Side-chain changes in a minibinder directed at an Aeromicrobium DUF4913 domain-containing protein

The surface covered by the binder, on a DUF4913 domain-containing protein from Aeromicrobium, comprised a partly hydrophobic helical patch and neighboring loops rich in polar and charged residues. All structures and effects on binding described here were computed, not measured.

Target sequence: MTNVDDAFAGLDGGEQSPENSHQKTEYASLAEFVEDFLLEMCWRDTSAASAIWCPEWWRHPAAILRLDALWRSFEALRLDPALGMSTWLLQHADPHMAVLTDPQGPFKGCNKEHISRSRKIPTDRAPRDIFLADE

Starting binder sequence (63 residues): QRRRRRSRRELEREFDRRGRERYEELVRRRRERGNRNILDFVMEYIRMLIENEDEFERALRAQ

Computed backbone of the complex, before any changes:
């Protein structure tokens, strides 16, 4: 049992970057992916009234989730030279960017600066006692 | 009347500041945990946003 460290040390080596740097992400962080690729590639005209973008996008959890999904799917799909980027554009980037830039979407109310008011869809409170996780 | 109007704008700024501070704490916790599961971070962030808004609404009603 105590020699498990030695066995796993050989497997990971603690180095993480030995031989195949292309198995690592092309972008080191979500922010680099968004700022250095996505916003250059997918969206250039923010003056159009039909599209918005919050300059502090990381303050919107819905945006964080969608953008992370875009980054992760990009990093996987870019490895397929035949269909990867076409798949990524049609099945991931186009639909997520359409939602994110929609003036009624996750960035609603933000223009040139982040507005911190909640945009939660109004709802009454559902009964808690009939929708339990473990029946 | 005038005090209640001032109070709303000032409360909005206060709770935006608190939200920013809470976000920084969430980020520090994520760094300490080694940047695992993004969904966990998003769920924690949503919970923080709900709590901050509830506190703001209570503060506003207390005016």
């Amino acid at each position: 049992m105590t020699n498990v460290d030695d066995a796993f040390a050989g497997l990971d080596g603690g180095e993480q970057s030995p031989e195949n740097s292309h198995q690592k992400t092309e972008y080191a962080s979500l922010a680099e992916f968004v700022e250095d690729f996505l916003l250059e590639m997918c969206w250039r005209d923010t003056s159009a009234a039909s599209a918005i973008w919050c300059p502090e996008w990381w303050r919107h959890p819905a945006a964080i989730l969608r953008l992370d999904a875009l980054w992760r799917s990009f990093e996987a799909l870019r490895l397929d030279p035949a269909l990867g980027m076409s798949t990524w554009l049609l099945q991931h980037a186009d639909p997520h960017m359409a939602v994110l830039t929609d003036p009624q979407g996750p960035f609603k109310g933000c223009n040139k600066e982040h507005i911190s008011r909640s945009r939660k869809i109004p709802t009454d409170r559902a009964p808690r006692d009939i929708f339990l996780a473990d029946e | 009347q005038r005090r209640r109007r001032r109070s709303r704008r000032e409360l909005e700024r206060e709770f935006d500041r608190r939200g920013r501070e809470r976000y920084e704490e969430l980020v520090r916790r994520r760094r300490e945990r080694g940047n695992r599961n993004i969904l966990d971070f998003v769920m924690e962030y949503i919970r923080m946003l709900i709590e901050n808004e509830d506190e703001f609404e209570r503060a506003l009603r207390a005016q």

In the starting model, helix 1 of the binder placed Y23 against target W58, with a hydrogen bond to its backbone. Binder D16 hydrogen-bonded to target S116, and binder R20 formed a salt bridge with target E56 while lying near the like-charged R59. Helix 2 laid I38, V42, Y45, I46 and L49 across target R59, P61, I64, L65 and D68, and its E53 and F56 reached target R117. Each design was built from, and compared with, the best one so far, termed the reference. All changes were in the binder.

Design 1. In the Y45W/F56Y variant, predicted recognition of the target was far poorer. Binder Y45 had rested on target R59, P61 and I64 and hydrogen-bonded to the R59 backbone, while binder F56 had touched R117. The variant could not be placed reliably on the target. Tryptophan is bulkier than tyrosine and lacks its hydroxyl, so it may have fitted poorly, although F56Y could also have contributed.

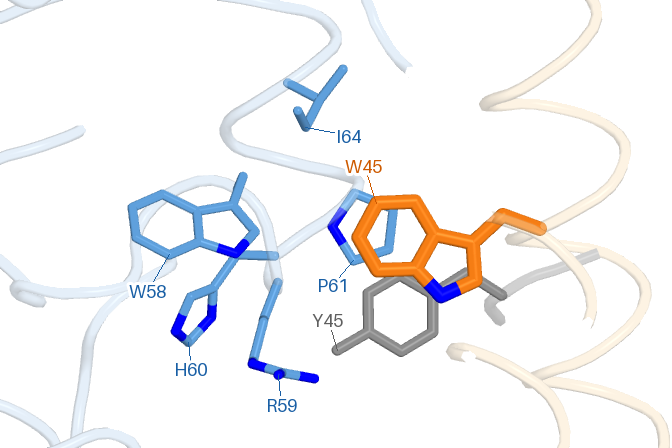
Y45W beside target W58, R59, P61 and I64, with the old side chain in gray, the new one in orange and target residues in blue. The close-ups each come from a single predicted structure, whose polar contacts are dashed; some don't hold up in repeat predictions, and the text doesn't count them.

Design 2. With I38Q and V42F, the binder was expected to bind much less tightly. Binder I38 had covered target I64 and D68, and V42 had nestled among target P61, I64 and L65. No dependable binding mode emerged. A polar amide and a large ring plausibly suited this mostly aliphatic surface less well than two compact, branched side chains.

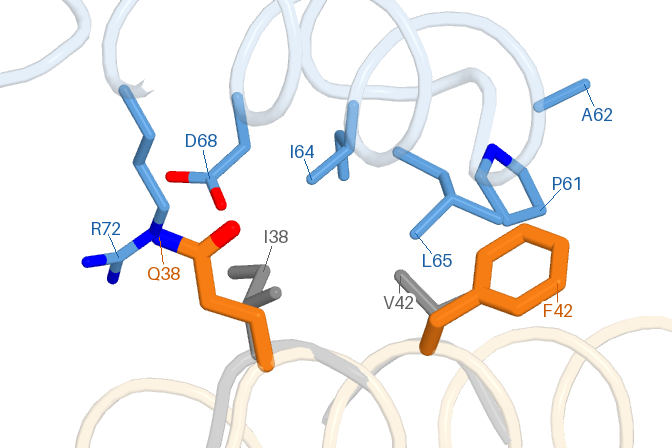
V42F and I38Q near target P61, I64, L65 and D68, with the variant laid onto the earlier pose.

Design 3. The binder with Y23I and I38V underperformed the reference in predicted binding. Binder I23 only grazed target W58 and R59 and made no hydrogen bond, while V38 kept target D68 but lost I64. The binder shifted: its V42 also left I64, and its Y45 hydrogen bond moved from the backbone of target R59 to that of W58. Both smaller side chains probably left the patch less well covered.

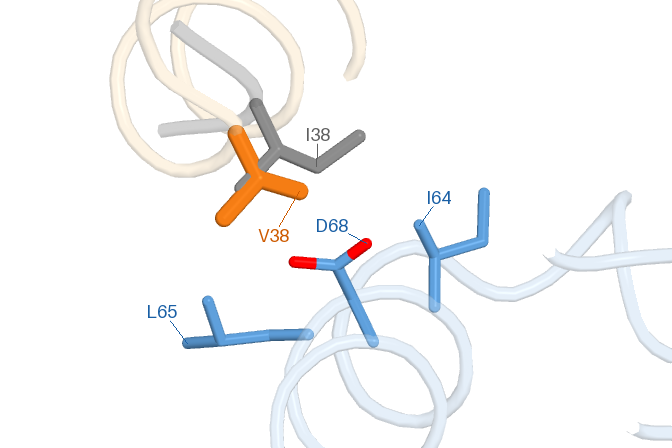
I38V with target I64, L65 and D68.

Design 4. Per the model, F15L with V42D probably impaired recognition of the target severely. Binder F15 had made no persistent contact, whereas V42 had faced target P61, I64 and L65. The new complex was too uncertain to interpret, but the cost of burying a carboxylate among nonpolar side chains offered a likely explanation.

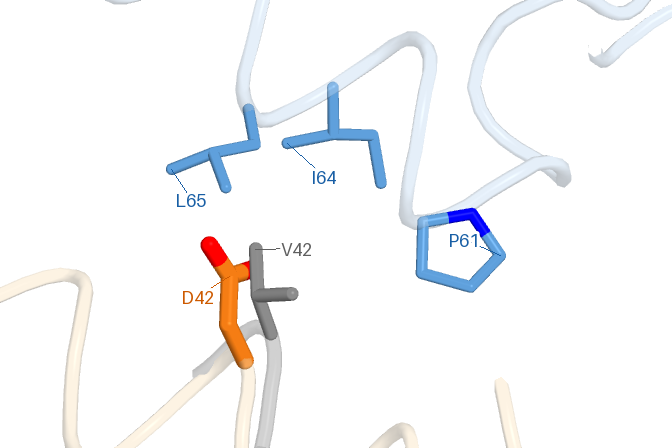
V42D near target P61, I64 and L65, with the variant superposed on the earlier pose.

Design 5. In the F15K/D16E/Y23D variant, computed recognition was much poorer. Binder D16 had hydrogen-bonded to target S116, Y23 had engaged target W58, and F15 had lacked a stable partner. No convincing complex was obtained. Exchanging an aromatic ring for a short acid beside W58 was a plausible cause, though the effects of the three changes could not be separated.

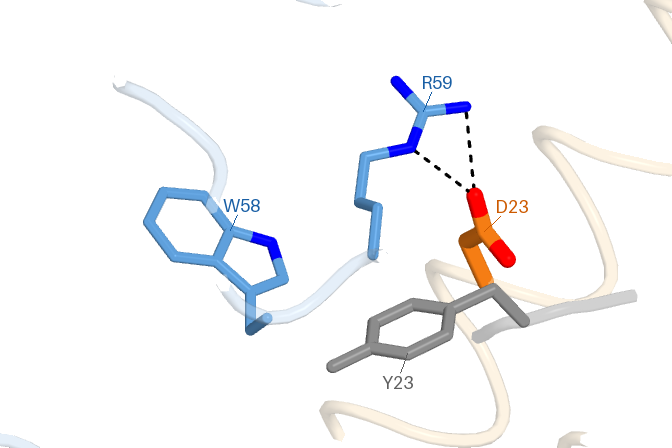
Y23D with target W58 and R59.

Design 6. With I38A and L49T, the binder was expected to bind far less tightly. Binder I38 had lain against target I64 and D68, and L49 against target P61, at opposite ends of the hydrophobic strip on helix 2. The variant had no well-defined position on the target, presumably because trimming both ends removed too much nonpolar surface.

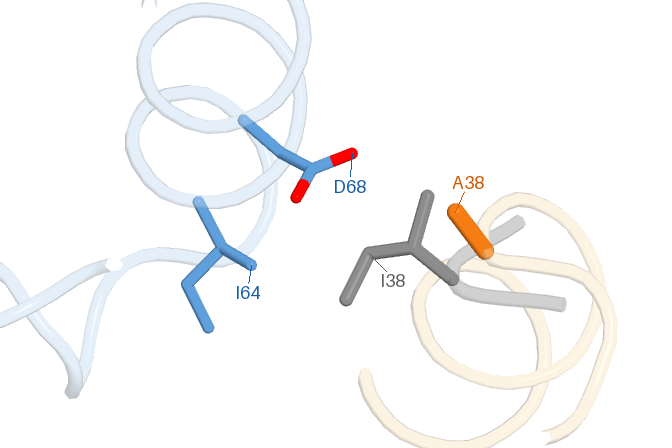
I38A near target I64 and D68, with the variant overlaid on the earlier pose.

Design 7. The binder with E24D and R36H was predicted to outbind the reference. Neither position 24, in helix 1, nor position 36, in the loop, contacted the target consistently before or after the change. The binder settled differently on the target, but direct contacts did not explain the gain. This design replaced the starting binder as the reference.

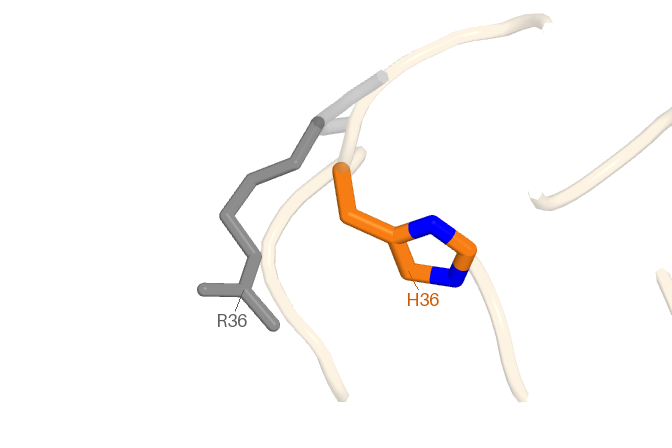
R36H, with no target residue close enough to be drawn.

Design 8. Per the model, Y23F, N52R and F56Y together probably left recognition intact. Binder F23 stayed against target W58 but gave up the backbone hydrogen bond and the contact with R59. Binder positions 52 and 56 had no lasting contacts in either design, and F15 newly met target S116. The ring at position 23 thus appeared more important than its hydroxyl. These changes were not retained.

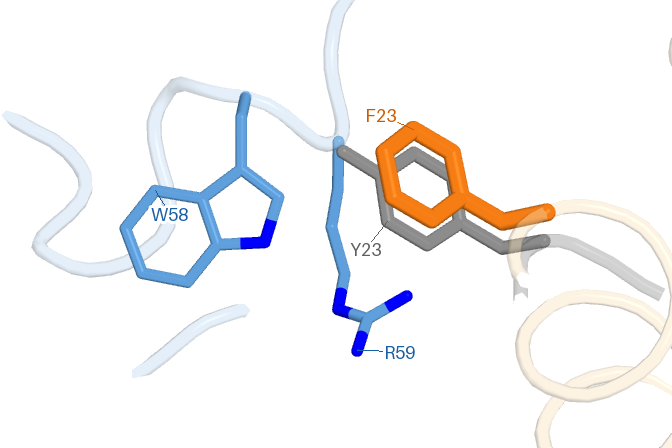
Y23F with target W58 and R59.

Design 9. In the F15Y/I38L variant, modelled recognition was poorer. Binder position 15 remained without a steady partner, L38 touched target I64 and D68 as isoleucine had, and binder V42 gained contact with target L65. These contacts did not account for the loss, although the different branching of leucine may have altered the fit.

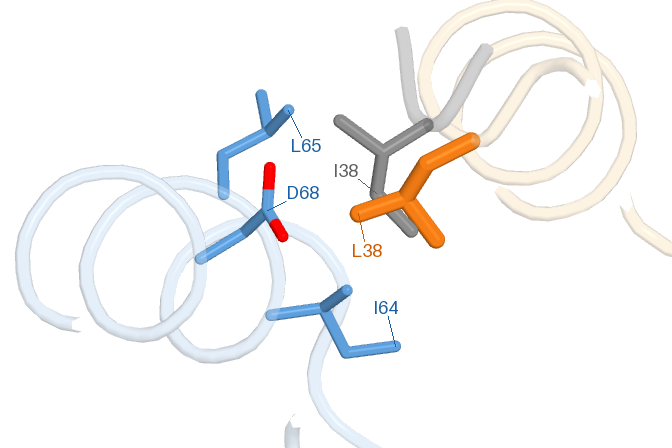
I38L with target I64, L65 and D68.

Design 10. With Y23F and I50Q, the binder was expected to bind more tightly. Binder F23 again lay on target W58 without a hydrogen bond, and Q50 brushed target K120, whereas I50 had made no regular contact. Because Y23F had also appeared in the neutral design 8, a polar amide near the basic loop may have helped, but neither change was tested alone. Both were carried into the new reference.

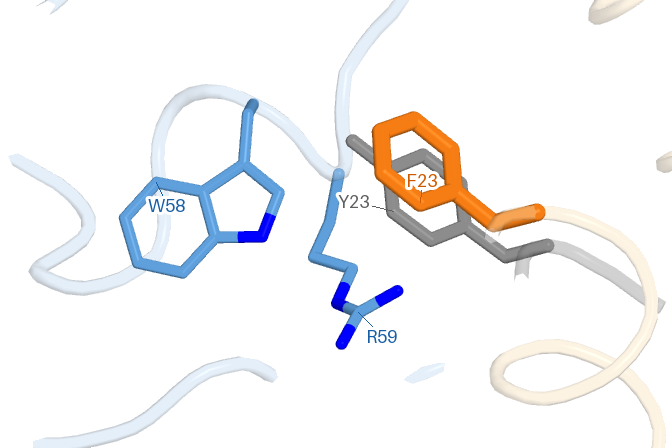
Y23F alongside target W58 and R59.

Design 11. The binder with F23Y and I38A fell far short of the reference in predicted binding. Binder Y23 regained its hydrogen bond to the target W58 backbone and its contact with R59, but A38 touched only target D68. In the shifted complex, binder F41 met target I64 and binder E53 met K120. Since tyrosine had been tolerated in earlier references, the loss of isoleucine from I64 was the likelier cause.

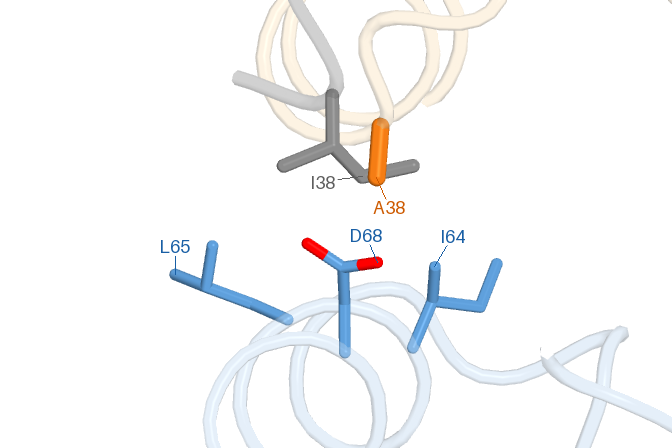
I38A with target I64, L65 and D68.

Design 12. Per the model, L39F with L49H probably impaired recognition greatly. Binder L39 had made no sustained contact, while L49 had leaned on target P61. The variant's placement was unreliable. The nonpolar proline ring may have been a poor partner for the more polar histidine, although an indirect effect of L39F remained possible.

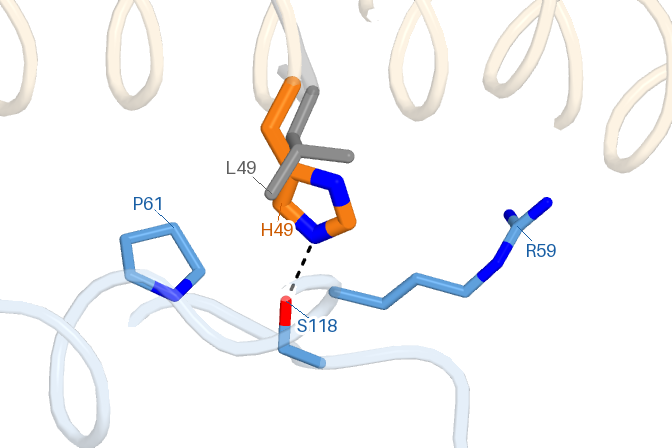
L49H with target R59, P61 and S118.

Design 13. In the I38L/I46W variant, predicted recognition was far poorer. Binder W46 still touched target P61, but the binder moved, and its L38 exchanged target I64 for F8 and L11 while keeping D68. Binder F23 and V27 reached target A7, whereas binder D16 and E53 lost S116 and S118, respectively. The large indole may have displaced the helices, and the new contacts apparently did not compensate.

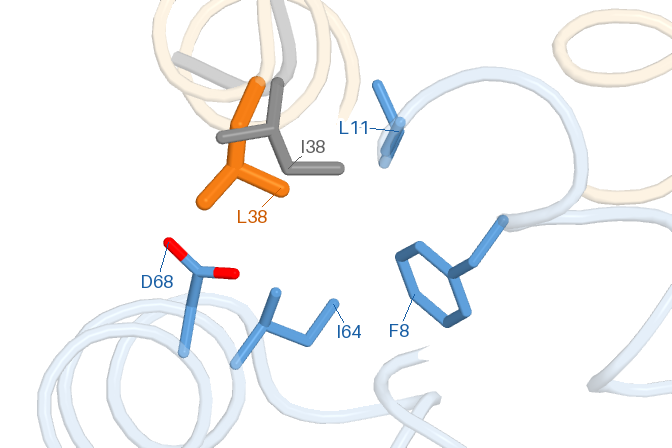
I38L near target F8, L11, I64 and D68, with the old binder laid onto the new pose.

Design 14. With R20H and L49Y, the binder was expected to bind much less tightly. Binder R20 had paired with target E56 and lain along R59, and L49 had covered target P61. No trustworthy arrangement was found. Histidine, being shorter and mostly neutral, was unlikely to preserve the salt bridge, and tyrosine may have been too large beside P61.

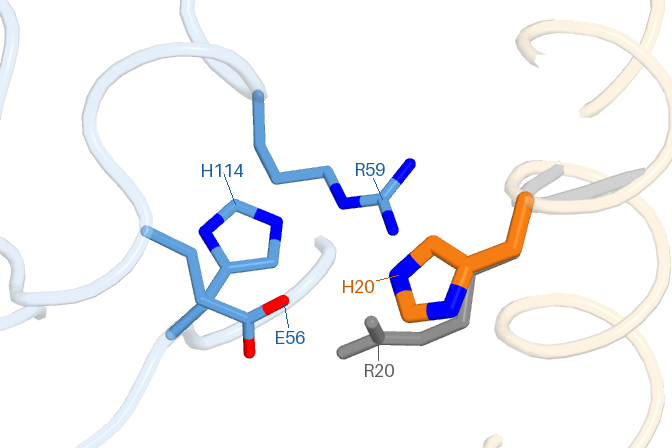
R20H near target E56, R59 and H114, with the variant superposed on the earlier pose.

Design 15. The binder with G19E, R20K and E53D was predicted to outbind the reference. Where glycine had made no stable contact, binder E19 formed a salt bridge with target R59 and a hydrogen bond to S116, which binder D16 released as the pose shifted. Binder K20 stayed against R59 but lost the bridge to E56, and position 53 moved from target S118 to R117. Charge pairing with R59 was a plausible, though not isolated, source of the gain. This design became the reference.

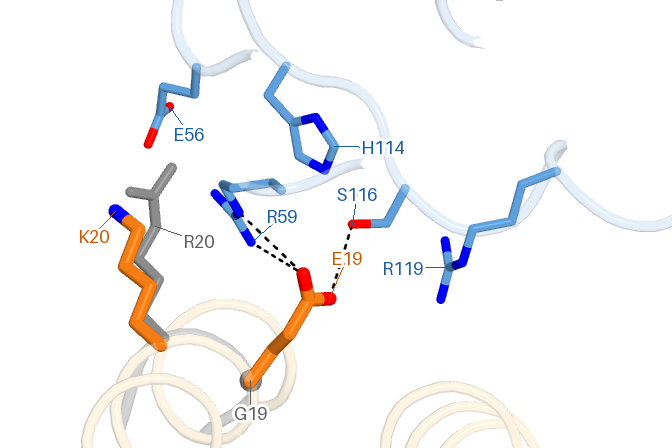
R20K and G19E with target E56, R59, H114, S116 and R119.

Design 16. Per the model, K20D with M48I probably weakened recognition sharply. Binder D20 formed a salt bridge with target R59 in place of lysine's like-charged contact, and position 48 had no steady partner in either design. However, binder D16 lost its own bridge to R59, Y45 its hydrogen bond to the target W58 backbone, and D53 its contact with target R117. The added acid may have competed for an arginine that was already paired.

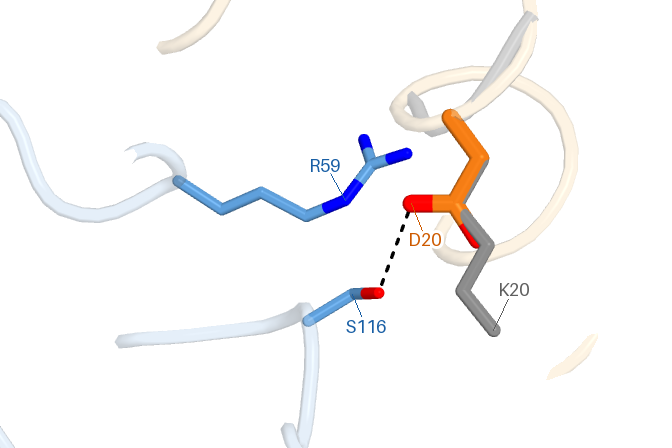
K20D near target R59 and S116, with the old binder overlaid on the new pose.

Design 17. In the E19D/L49F variant, computed recognition was far poorer. Binder D19 kept the bridge to target R59 but not the hydrogen bond to S116, and F49 lay on target R117 and S118 instead of P61. Binder V42 lost target L65, Y45 its bond to the W58 backbone, and D53 its contact with R117. Aspartate may have been too short to reach both partners, and phenylalanine too bulky for the leucine site.

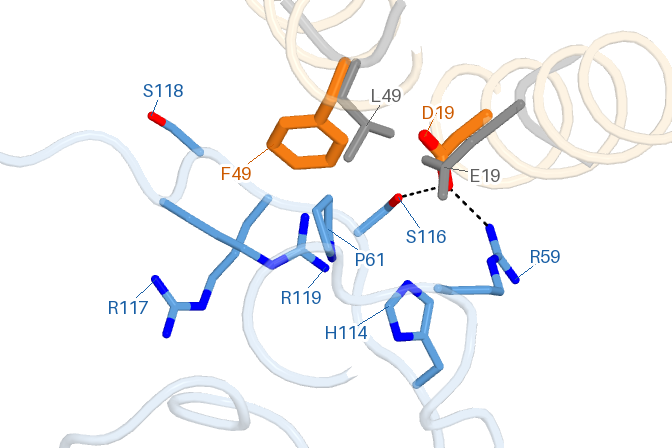
E19D and L49F with target R59, P61, S116, R117 and S118.

Design 18. With K20Y and L49V, the binder was expected to bind far less tightly. Binder Y20 hydrogen-bonded to target E56 and lay against R59 and H114, but V49 lost target P61 and only skimmed R119. Binder Y45 gained a bond to the R59 backbone, while D16 lost its bridge to R59, and D53 and F56 left target R117. The tyrosine's new contacts seemingly could not offset these losses.

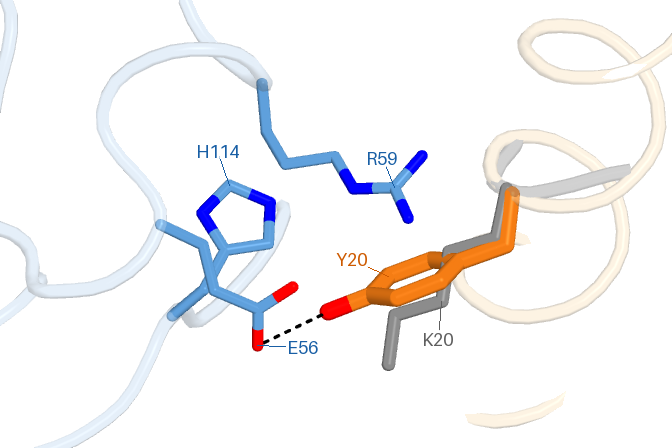
K20Y near target E56, R59 and H114, with the old binder superposed on the new pose.

Design 19. The binder with F23Y and V42N greatly underperformed the reference in predicted binding. Binder Y23 rested on target W58 as phenylalanine had. Binder N42 touched target P61 and hydrogen-bonded to its backbone, but lacked valine's contacts with I64 and L65. The polar bond was probably a poor exchange for that hydrophobic coverage.

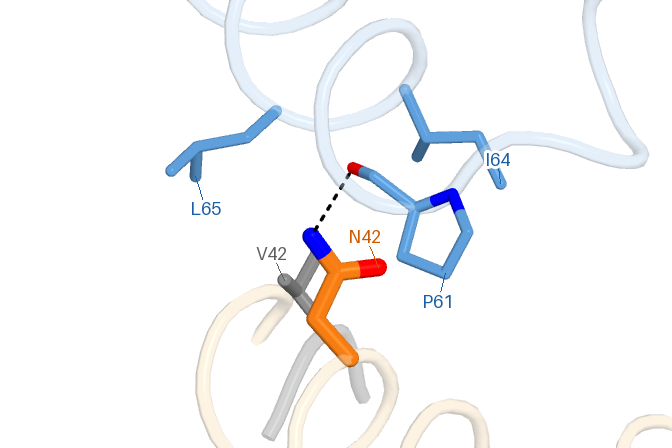
V42N with target P61, I64 and L65.

Design 15 was the best overall, with far better predicted binding than the starting binder and a confidently modelled interface. It carried G19E, R20K, Y23F, E24D, R36H, I50Q and E53D.

Final binder sequence: QRRRRRSRRELEREFDRREKERFDELVRRRRERGNHNILDFVMEYIRMLQENDDEFERALRAQ

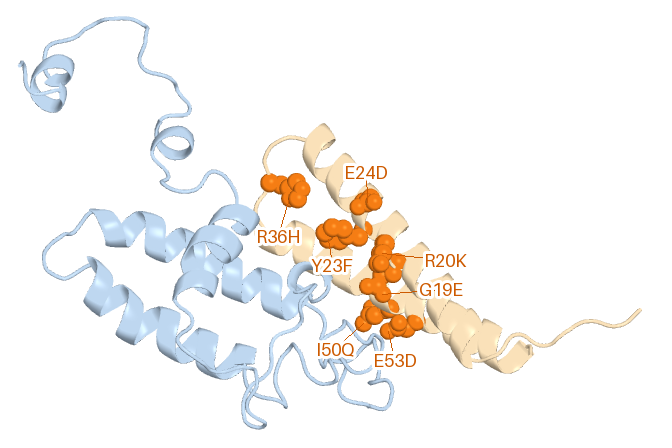
The final complex, with the target in pale blue, the binder in pale orange and side chains that differ from the start as orange spheres.

Because changes were always made in combination, preferences at single positions remained inferences. The predictions favored a closely fitted hydrophobic strip on binder helix 2: isoleucine at 38 against target I64 and D68, valine at 42 among P61, I64 and L65, and isoleucine at 46 and leucine at 49 on P61. Within this strip, binder Y45 combined ring packing with a hydrogen bond to the target backbone. Every design that altered one of these positions fared worse, whether the replacement was smaller, larger, more polar or merely branched differently.

On helix 1, the predictions favored an aromatic ring at 23 against target W58, with the hydroxyl dispensable, and acids at 16 and 19 facing target R59, where glutamate at 19 also reached S116. A long basic side chain was accommodated at binder position 20, and binder D53 and F56 bordered target R117. The predictions argued against a further acid at 20, against losing the ring at 23, and above all against trading coverage of target P61, I64 and L65 for new polar or peripheral contacts.